# Mutations in a minibinder against an archaeal DUF192 protein

The binder covered a surface of an archaeal DUF192 domain-containing protein where a helical segment, several strands and their loops present aromatic and aliphatic side chains among polar and charged ones. The 63-residue starting design met this surface with two helices and the long loop between them.

Target sequence: MRVIHRSAAIDPEDDEPSAPRERVLATQVDVADSFGSQARGLMFRRSVPEEYALMFRFEEADSRSLHMLFVPFAIDAVWLVDGEVTKVKRLRPWIGLGWGTADTVIELPAGAAEDVEPGDSVEIVE

Starting binder: PPPELLEAAREIIAARVFRAGPLPPEGASDGDPDNEEFQRAYWRRILRALREARREIEELLNQ

All structures and binding outcomes were computed, and none was tested experimentally. A script chose each candidate's mutations and applied them to the incumbent, the best design so far. Residues belong to the binder unless labelled as the target's.

## 1. Arg10Trp + Ile13Leu

In the first helix, Arg10 lay against target Phe44 and the like-charged target Arg40, while Ile13 touched target Phe44 and Phe70. Predicted binding was far weaker, and the starting design was kept. The candidate could not be placed reliably, so no contacts explained the loss.

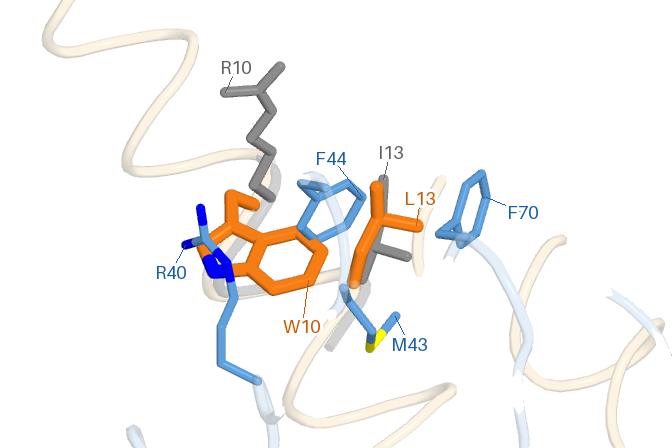
Arg10Trp + Ile13Leu is overlaid on the earlier pose, with old side chains gray, new ones orange, and target Arg40, Phe44 and Phe70 blue. The close-ups each come from a single predicted structure, whose polar contacts are dashed; the text goes by what most predictions agree on, which may be fewer bonds.

## 2. Arg10Glu + Phe38Tyr

Arg10 adjoined target Arg40 and Phe44; Phe38, in the second helix, rested on target Leu97 and Trp99. The modelled interface was about as good as before, and the incumbent stayed. Glu10 formed a salt bridge with target Arg40, but Tyr38 had no stable contact, so gains and losses may have cancelled.

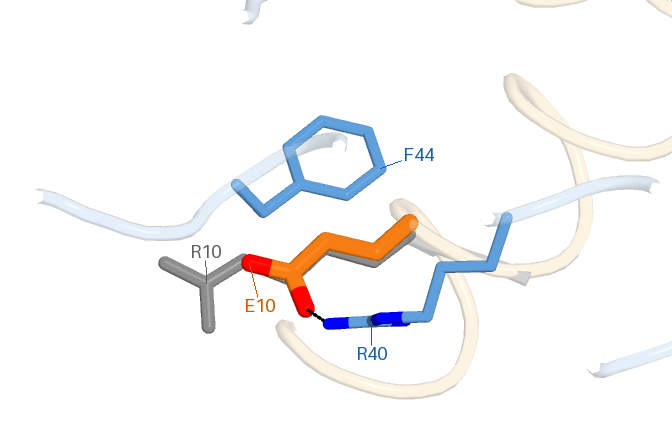
Arg10Glu is shown beside target Arg40 and Phe44.

## 3. Glu7Met + Val17Tyr + Pro33Trp

Glu7 formed a salt bridge with target Arg40. In the loop, Val17 touched target His67 and Leu69, and Pro33 touched target Leu97 and Trp99. The modelled interface deteriorated sharply. No dependable pose emerged, leaving the lost charge and added bulk as possible causes only.

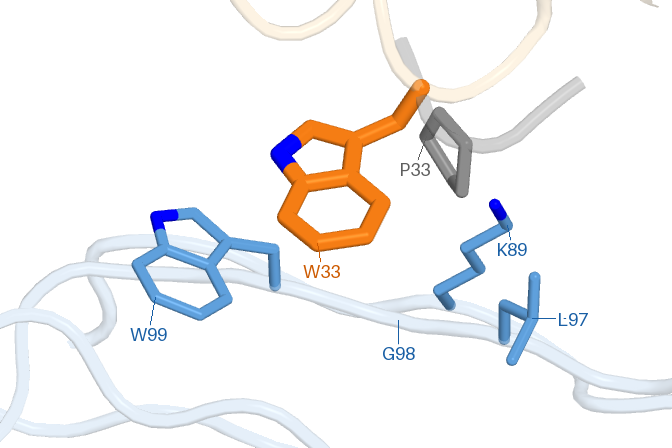
Pro33Trp is shown with target Lys89, Leu97 and Trp99.

## 4. Glu11Phe + Arg19Glu + Pro24Ala

Glu11 grazed target Arg40, Arg19 grazed target Phe35, and Pro24 lay on target Trp99. Predicted binding was essentially unchanged, and nothing was adopted. Phe11 reached target Phe35 from the first helix, perhaps offsetting the looser contact between Ala24 and target Trp99.

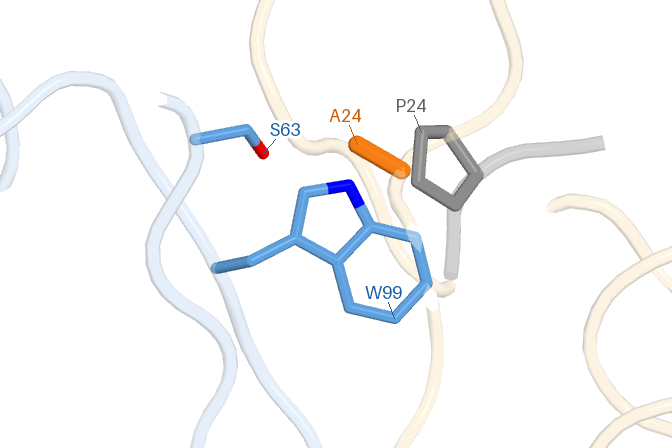
Pro24Ala is shown near target Ser63 and Trp99, with the old binder overlaid on the new pose.

## 5. Phe18Ile + Tyr42Val

Loop residue Phe18 covered target Phe35, Gln38 and Ala39, while Tyr42 met target Leu97 from the second helix. This pair weakened predicted binding. The binder shifted, gaining backbone hydrogen bonds to target Ala39 and His67, which apparently did not repay the packing lost at Ala14, Ala15 and Val17.

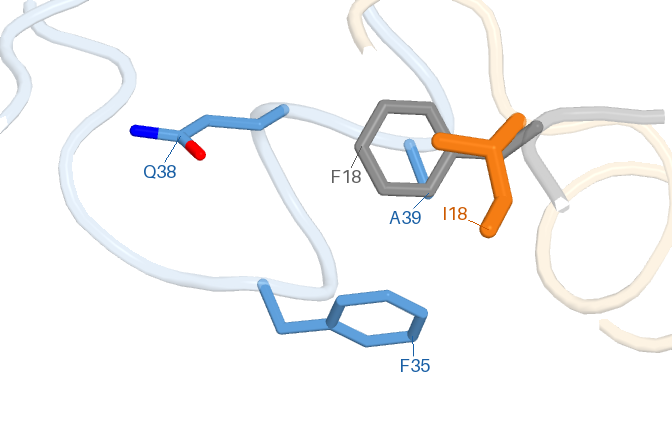
Phe18Ile is shown against target Phe35, Gln38 and Ala39.

## 6. Asp30Met + Asp32Tyr + Phe38Glu

Both loop aspartates skimmed target Trp99, and Phe38 contacted target Leu97 and Trp99. The modelled interface deteriorated. Tyr32 settled on target Gly98 and Trp99, but Met30 and Glu38 found no lasting partner. A carboxylate probably suited the hydrophobic site of Phe38 poorly.

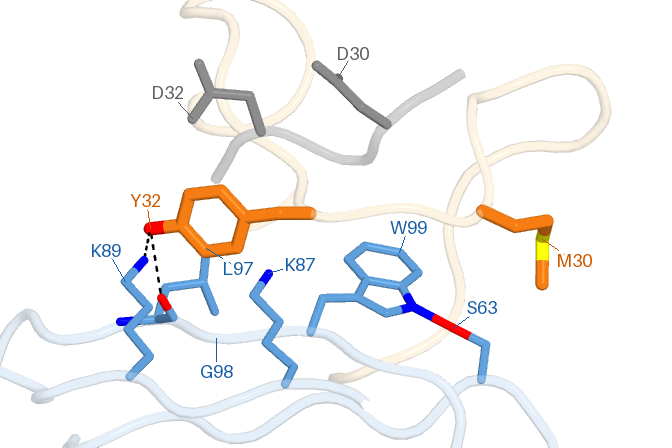
Asp32Tyr and Asp30Met are shown near target Lys87, Gly98 and Trp99.

## 7. Phe18Ala + Pro33Asp

Phe18 leaned on the target's helical Phe35, Gln38 and Ala39, and Pro33 on its strand residues Leu97 and Trp99. Predicted binding was stronger, and this candidate became the incumbent.

In a shifted pose, Asp33 formed salt bridges with target Lys87 and Lys89 and a hydrogen bond to the backbone of target Trp99. The backbones of Val17 and Ala18 bonded to target His67, and that of Arg19 to target Ala39. The acid plausibly complemented the paired lysines while alanine let the main chain approach, although neither mutation was tested alone.

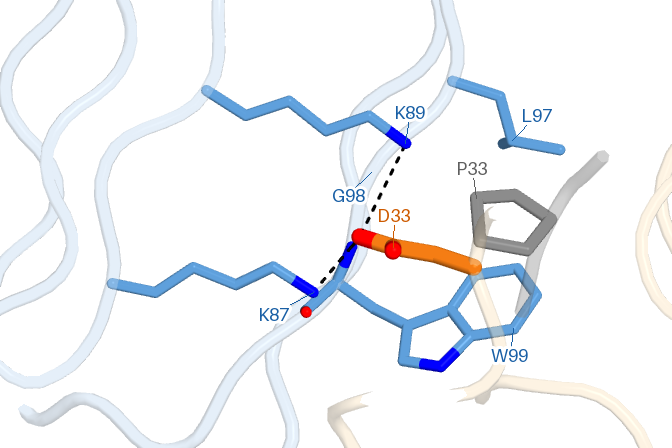
Pro33Asp is shown with target Lys87, Lys89 and Trp99.

## 8. Ala20Gly + Leu23Lys + Glu26Pro

Within the loop, Ala20 touched target Phe56, Leu23 brushed target Ser63 and Ser65, and Glu26 had no regular partner. The modelled interface improved, and all three mutations were carried forward.

Gly20 made a main-chain hydrogen bond with target Gln38, as did Gly21 and Pro22 with target Ser65. Lys23 formed a salt bridge with target Asp62, while Pro26 remained unengaged. Glycine's flexibility may have helped the loop align with the target strand, but its contribution could not be separated from the others.

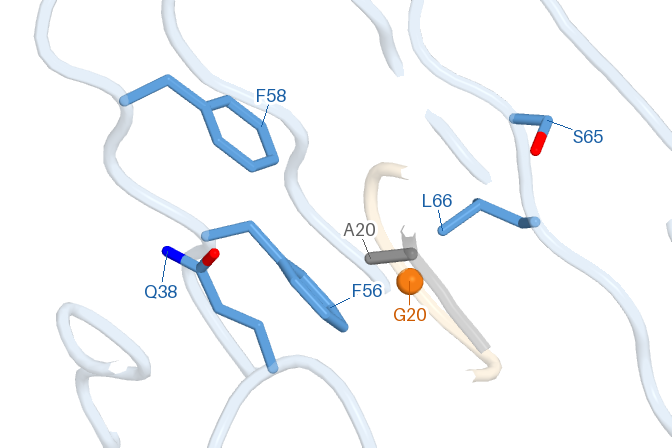
Ala20Gly is shown among target Gln38, Phe56 and Ser65.

## 9. Gly21Ala + Lys23Pro + Phe38Asn

Gly21 bonded to target Ser65, Lys23 paired with target Asp62, and Phe38 touched target Trp99. Binding was predicted to be weaker. Asn38 retained its contact, but the salt bridge and several backbone bonds to target Ser65 and His67 disappeared, possibly because alanine and proline restricted the loop.

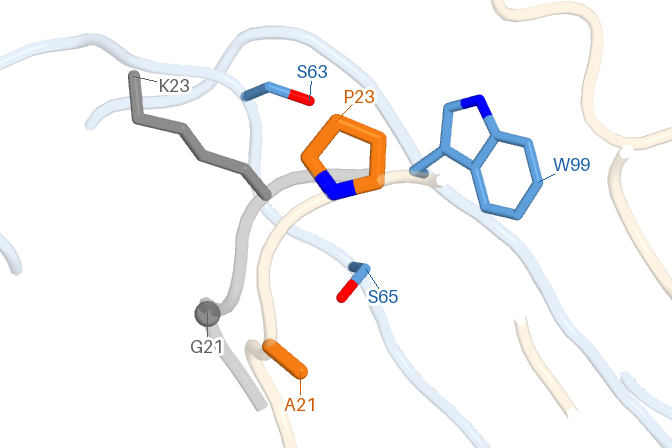
Gly21Ala and Lys23Pro are shown near target Ser63 and Ser65, with the old binder overlaid on the new pose.

## 10. Ala18Ile + Arg19Met + Pro25Tyr

Ala18 and Arg19 both engaged target Ala39 and His67, and Arg19 also formed a salt bridge with target Glu107. Pro25 lay on target Trp99. The modelled interface deteriorated greatly. Ile18 touched target Phe35 and Ala39, Met19 moved to target Phe56 and Leu66, and Tyr25 disengaged. Hydrophobic packing seemingly could not replace the polar network.

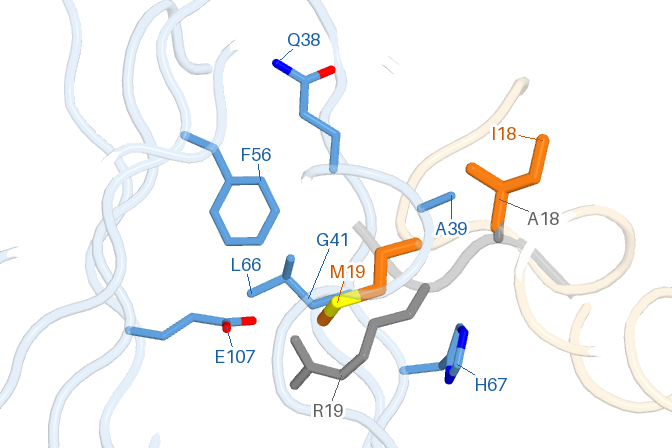
Arg19Met and Ala18Ile are shown with target Ala39, Phe56, His67 and Glu107.

## 11. Arg10Ile + Pro22Phe + Phe38Val

Arg10 touched target Phe44, Pro22 bonded to target Ser65, and Phe38 touched target Trp99. Much weaker binding was predicted. Ile10 and Val38 kept those partners, and Phe22 kept one hydrogen bond, but main-chain pairing with target Ser65 and His67 eroded. That loss may explain the result, though no single mutation could be blamed.

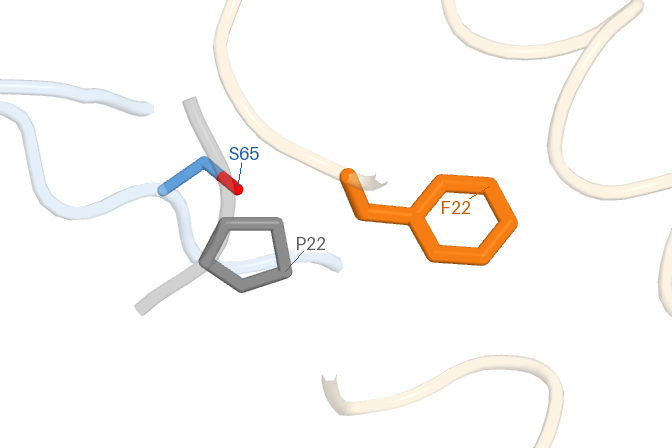
Pro22Phe is shown beside target Ser65, with the old binder overlaid on the new pose.

## 12. Ser29Ala + Asp30Ser + Ile46Glu

Ser29 bonded to target Trp99 and Asp30 to target Lys87 and Thr101, while second-helix Ile46 covered target His67. The modelled interface deteriorated markedly. Ala29 preserved its backbone bond, but Ser30 held only target Lys87, and Glu46 scarcely reached target His67. Lost hydrogen bonds and lost packing probably both contributed.

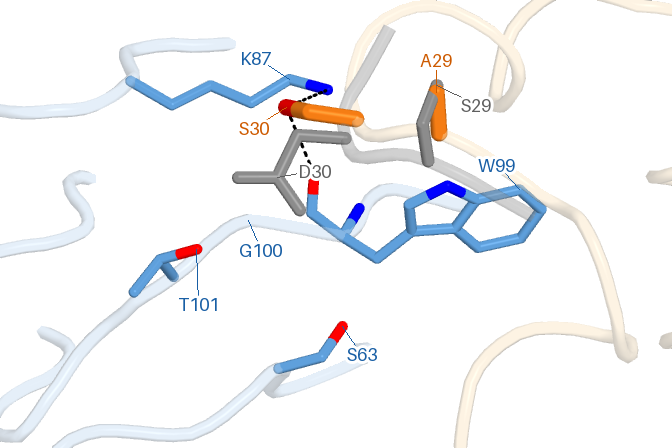
Asp30Ser and Ser29Ala are shown with target Lys87, Trp99 and Thr101.

## 13. Gly21Gln + Phe38Tyr

Gly21 paired with the backbone of target Ser65, and Phe38 rested on target Trp99. Predicted binding became far weaker. Gln21 lay against target Ser65 and His67, and Tyr38 added target Leu97, yet residues 17, 18, 19 and 21 lost backbone bonds. Since Phe38Tyr had been tolerated in candidate 2, albeit in the earlier pose, a side chain at position 21 was the likelier cause.

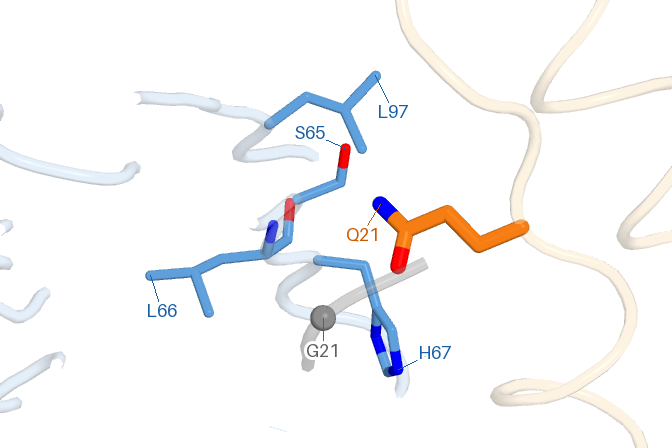
Gly21Gln is shown near target Ser65 and His67, with the old binder overlaid on the new pose.

## 14. Glu7Asn + Arg19Lys + Asp33Arg

Salt bridges linked Glu7 to target Arg40, Arg19 to target Glu107, and Asp33 to target Lys87 and Lys89. The modelled interface deteriorated severely. All these bridges vanished: Arg33 turned to target Ser63 and Trp99, and Lys19 only grazed target Phe35. Positive charge alone may not suffice at position 19, and the target lysines probably repelled Arg33.

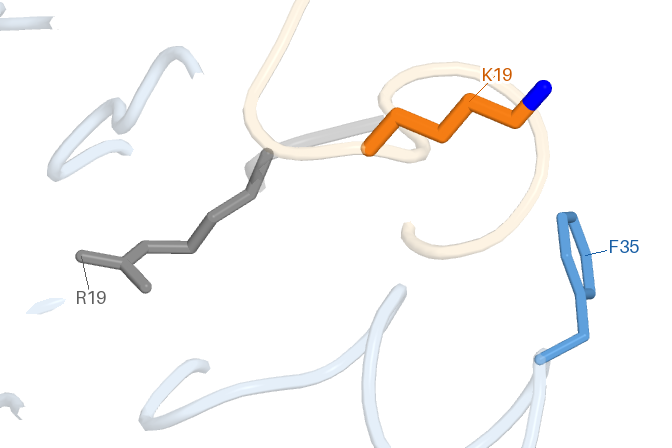
Arg19Lys is shown beside target Phe35, with the old binder overlaid on the new pose.

## 15. Arg19Ile + Pro25Leu + Asp33Trp

Arg19 and Asp33 held their salt bridges, and Pro25 contacted target Trp99. This candidate's predicted binding was much weaker. The binder moved, placing Ile19 on target Phe35 and Trp33 on target Leu97 and Trp99, with Leu25 unengaged. Nonpolar contacts again appeared to be poor substitutes for charge pairs.

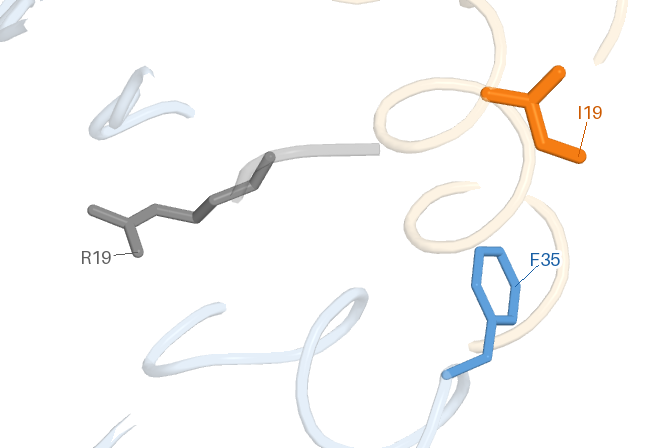
Arg19Ile is shown beside target Phe35, with the old binder overlaid on the new pose.

## 16. Gly20Ala + Asp33Pro

Gly20 bonded to target Gln38, and Asp33 to target Lys87, Lys89 and Trp99. The modelled interface deteriorated steeply. The pose was too uncertain to interpret, although proline lacks both the charge and the backbone NH of aspartate.

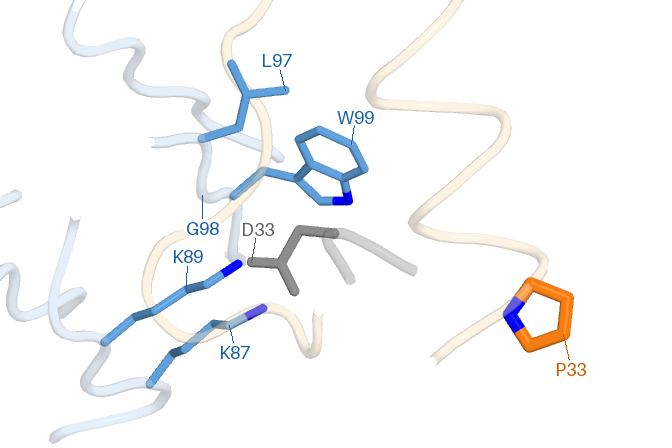
Asp33Pro is overlaid on the earlier pose near target Lys87, Lys89 and Trp99.

## 17. Gly20Thr + Lys23His + Asp32Met

Gly20 engaged target Gln38, Lys23 paired with target Asp62, and Asp32 skimmed target Trp99. Predicted binding weakened. Thr20 touched target Phe56, His23 lacked the salt bridge, and Met32 remained peripheral. Branched threonine may have displaced the loop, which lost main-chain bonds to target Gln38 and Ser65.

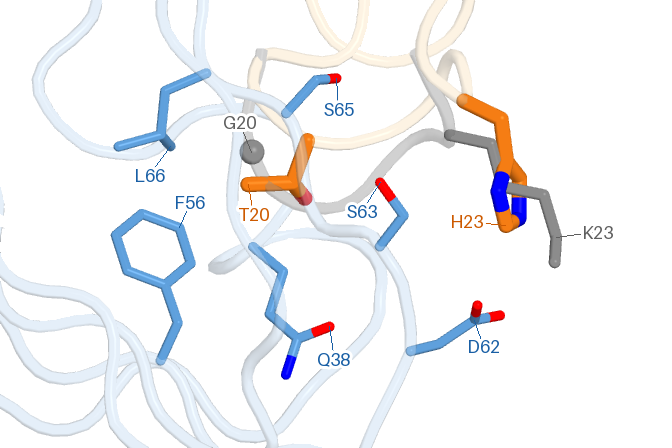
Gly20Thr and Lys23His are shown with target Gln38, Phe56 and Asp62.

## 18. Gly20Ala + Pro22Phe + Gly31Asp

Gly20 and Pro22 bonded to target Gln38 and Ser65, respectively; Gly31 had no consistent contact. Predicted binding held roughly level, and the incumbent remained. Ala20 lost its bond, but Phe22 still paired with target Ser65, and new packing by Ala14, Ala15 and Val17 may have compensated. This suggested that the losses in candidates 11 and 16 depended on the accompanying mutations.

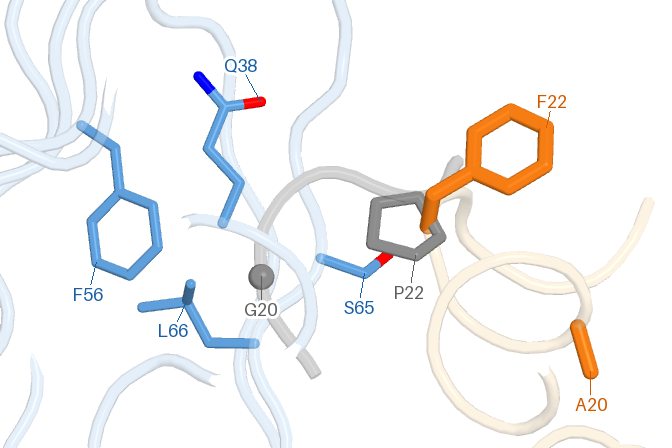
Pro22Phe and Gly20Ala are shown with target Gln38, Phe56 and Ser65.

## 19. Arg10Met + Ala18His + Gly21Lys

Arg10 touched target Phe44, while the backbones of Ala18 and Gly21 bonded to target His67 and Ser65, respectively. The modelled interface deteriorated substantially. Met10 kept its packing and His18 spread over target Phe35, Gln38 and Ala39, but both backbone bonds disappeared. Larger side chains probably held the loop away from the strand.

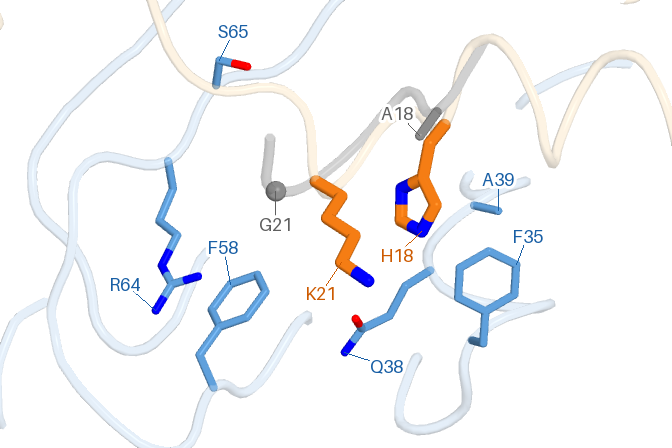
Ala18His and Gly21Lys are shown with target Phe35, Gln38, Ala39 and Ser65.

## The final design and the target's preferences

Candidate 8 was best overall, carrying Phe18Ala + Ala20Gly + Leu23Lys + Glu26Pro + Pro33Asp. Its interface was modelled with confidence, and its predicted binding was far stronger than the starting design's.

Final binder: PPPELLEAAREIIAARVARGGPKPPPGASDGDDDNEEFQRAYWRRILRALREARREIEELLNQ

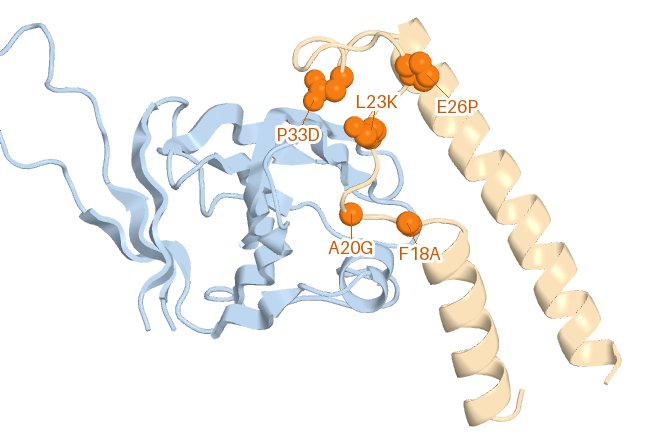
The final complex is shown with the target pale blue, the binder pale orange and mutated side chains as orange spheres.

The predictions favored a loop whose backbone bonded to target Gln38, Ala39, Ser65 and His67, with alanine at 18, glycine at 21 and a small residue at 20. They also favored complementary charges: Arg19 for target Glu107, Lys23 for target Asp62, Asp33 for target Lys87 and Lys89, and Glu7 for target Arg40. Asp30 added hydrogen bonds to target Thr101. Around these, Ile13, Pro24, Pro25, Phe38, Tyr42, Trp43, Ile46 and Leu50 supplied hydrophobic packing.

The predictions disfavored bulk at 18, side chains at 21, replacement of Arg19 or Asp33, and acids at packing positions 38 and 46. Because mutations were always combined, these preferences for individual positions remain inferences.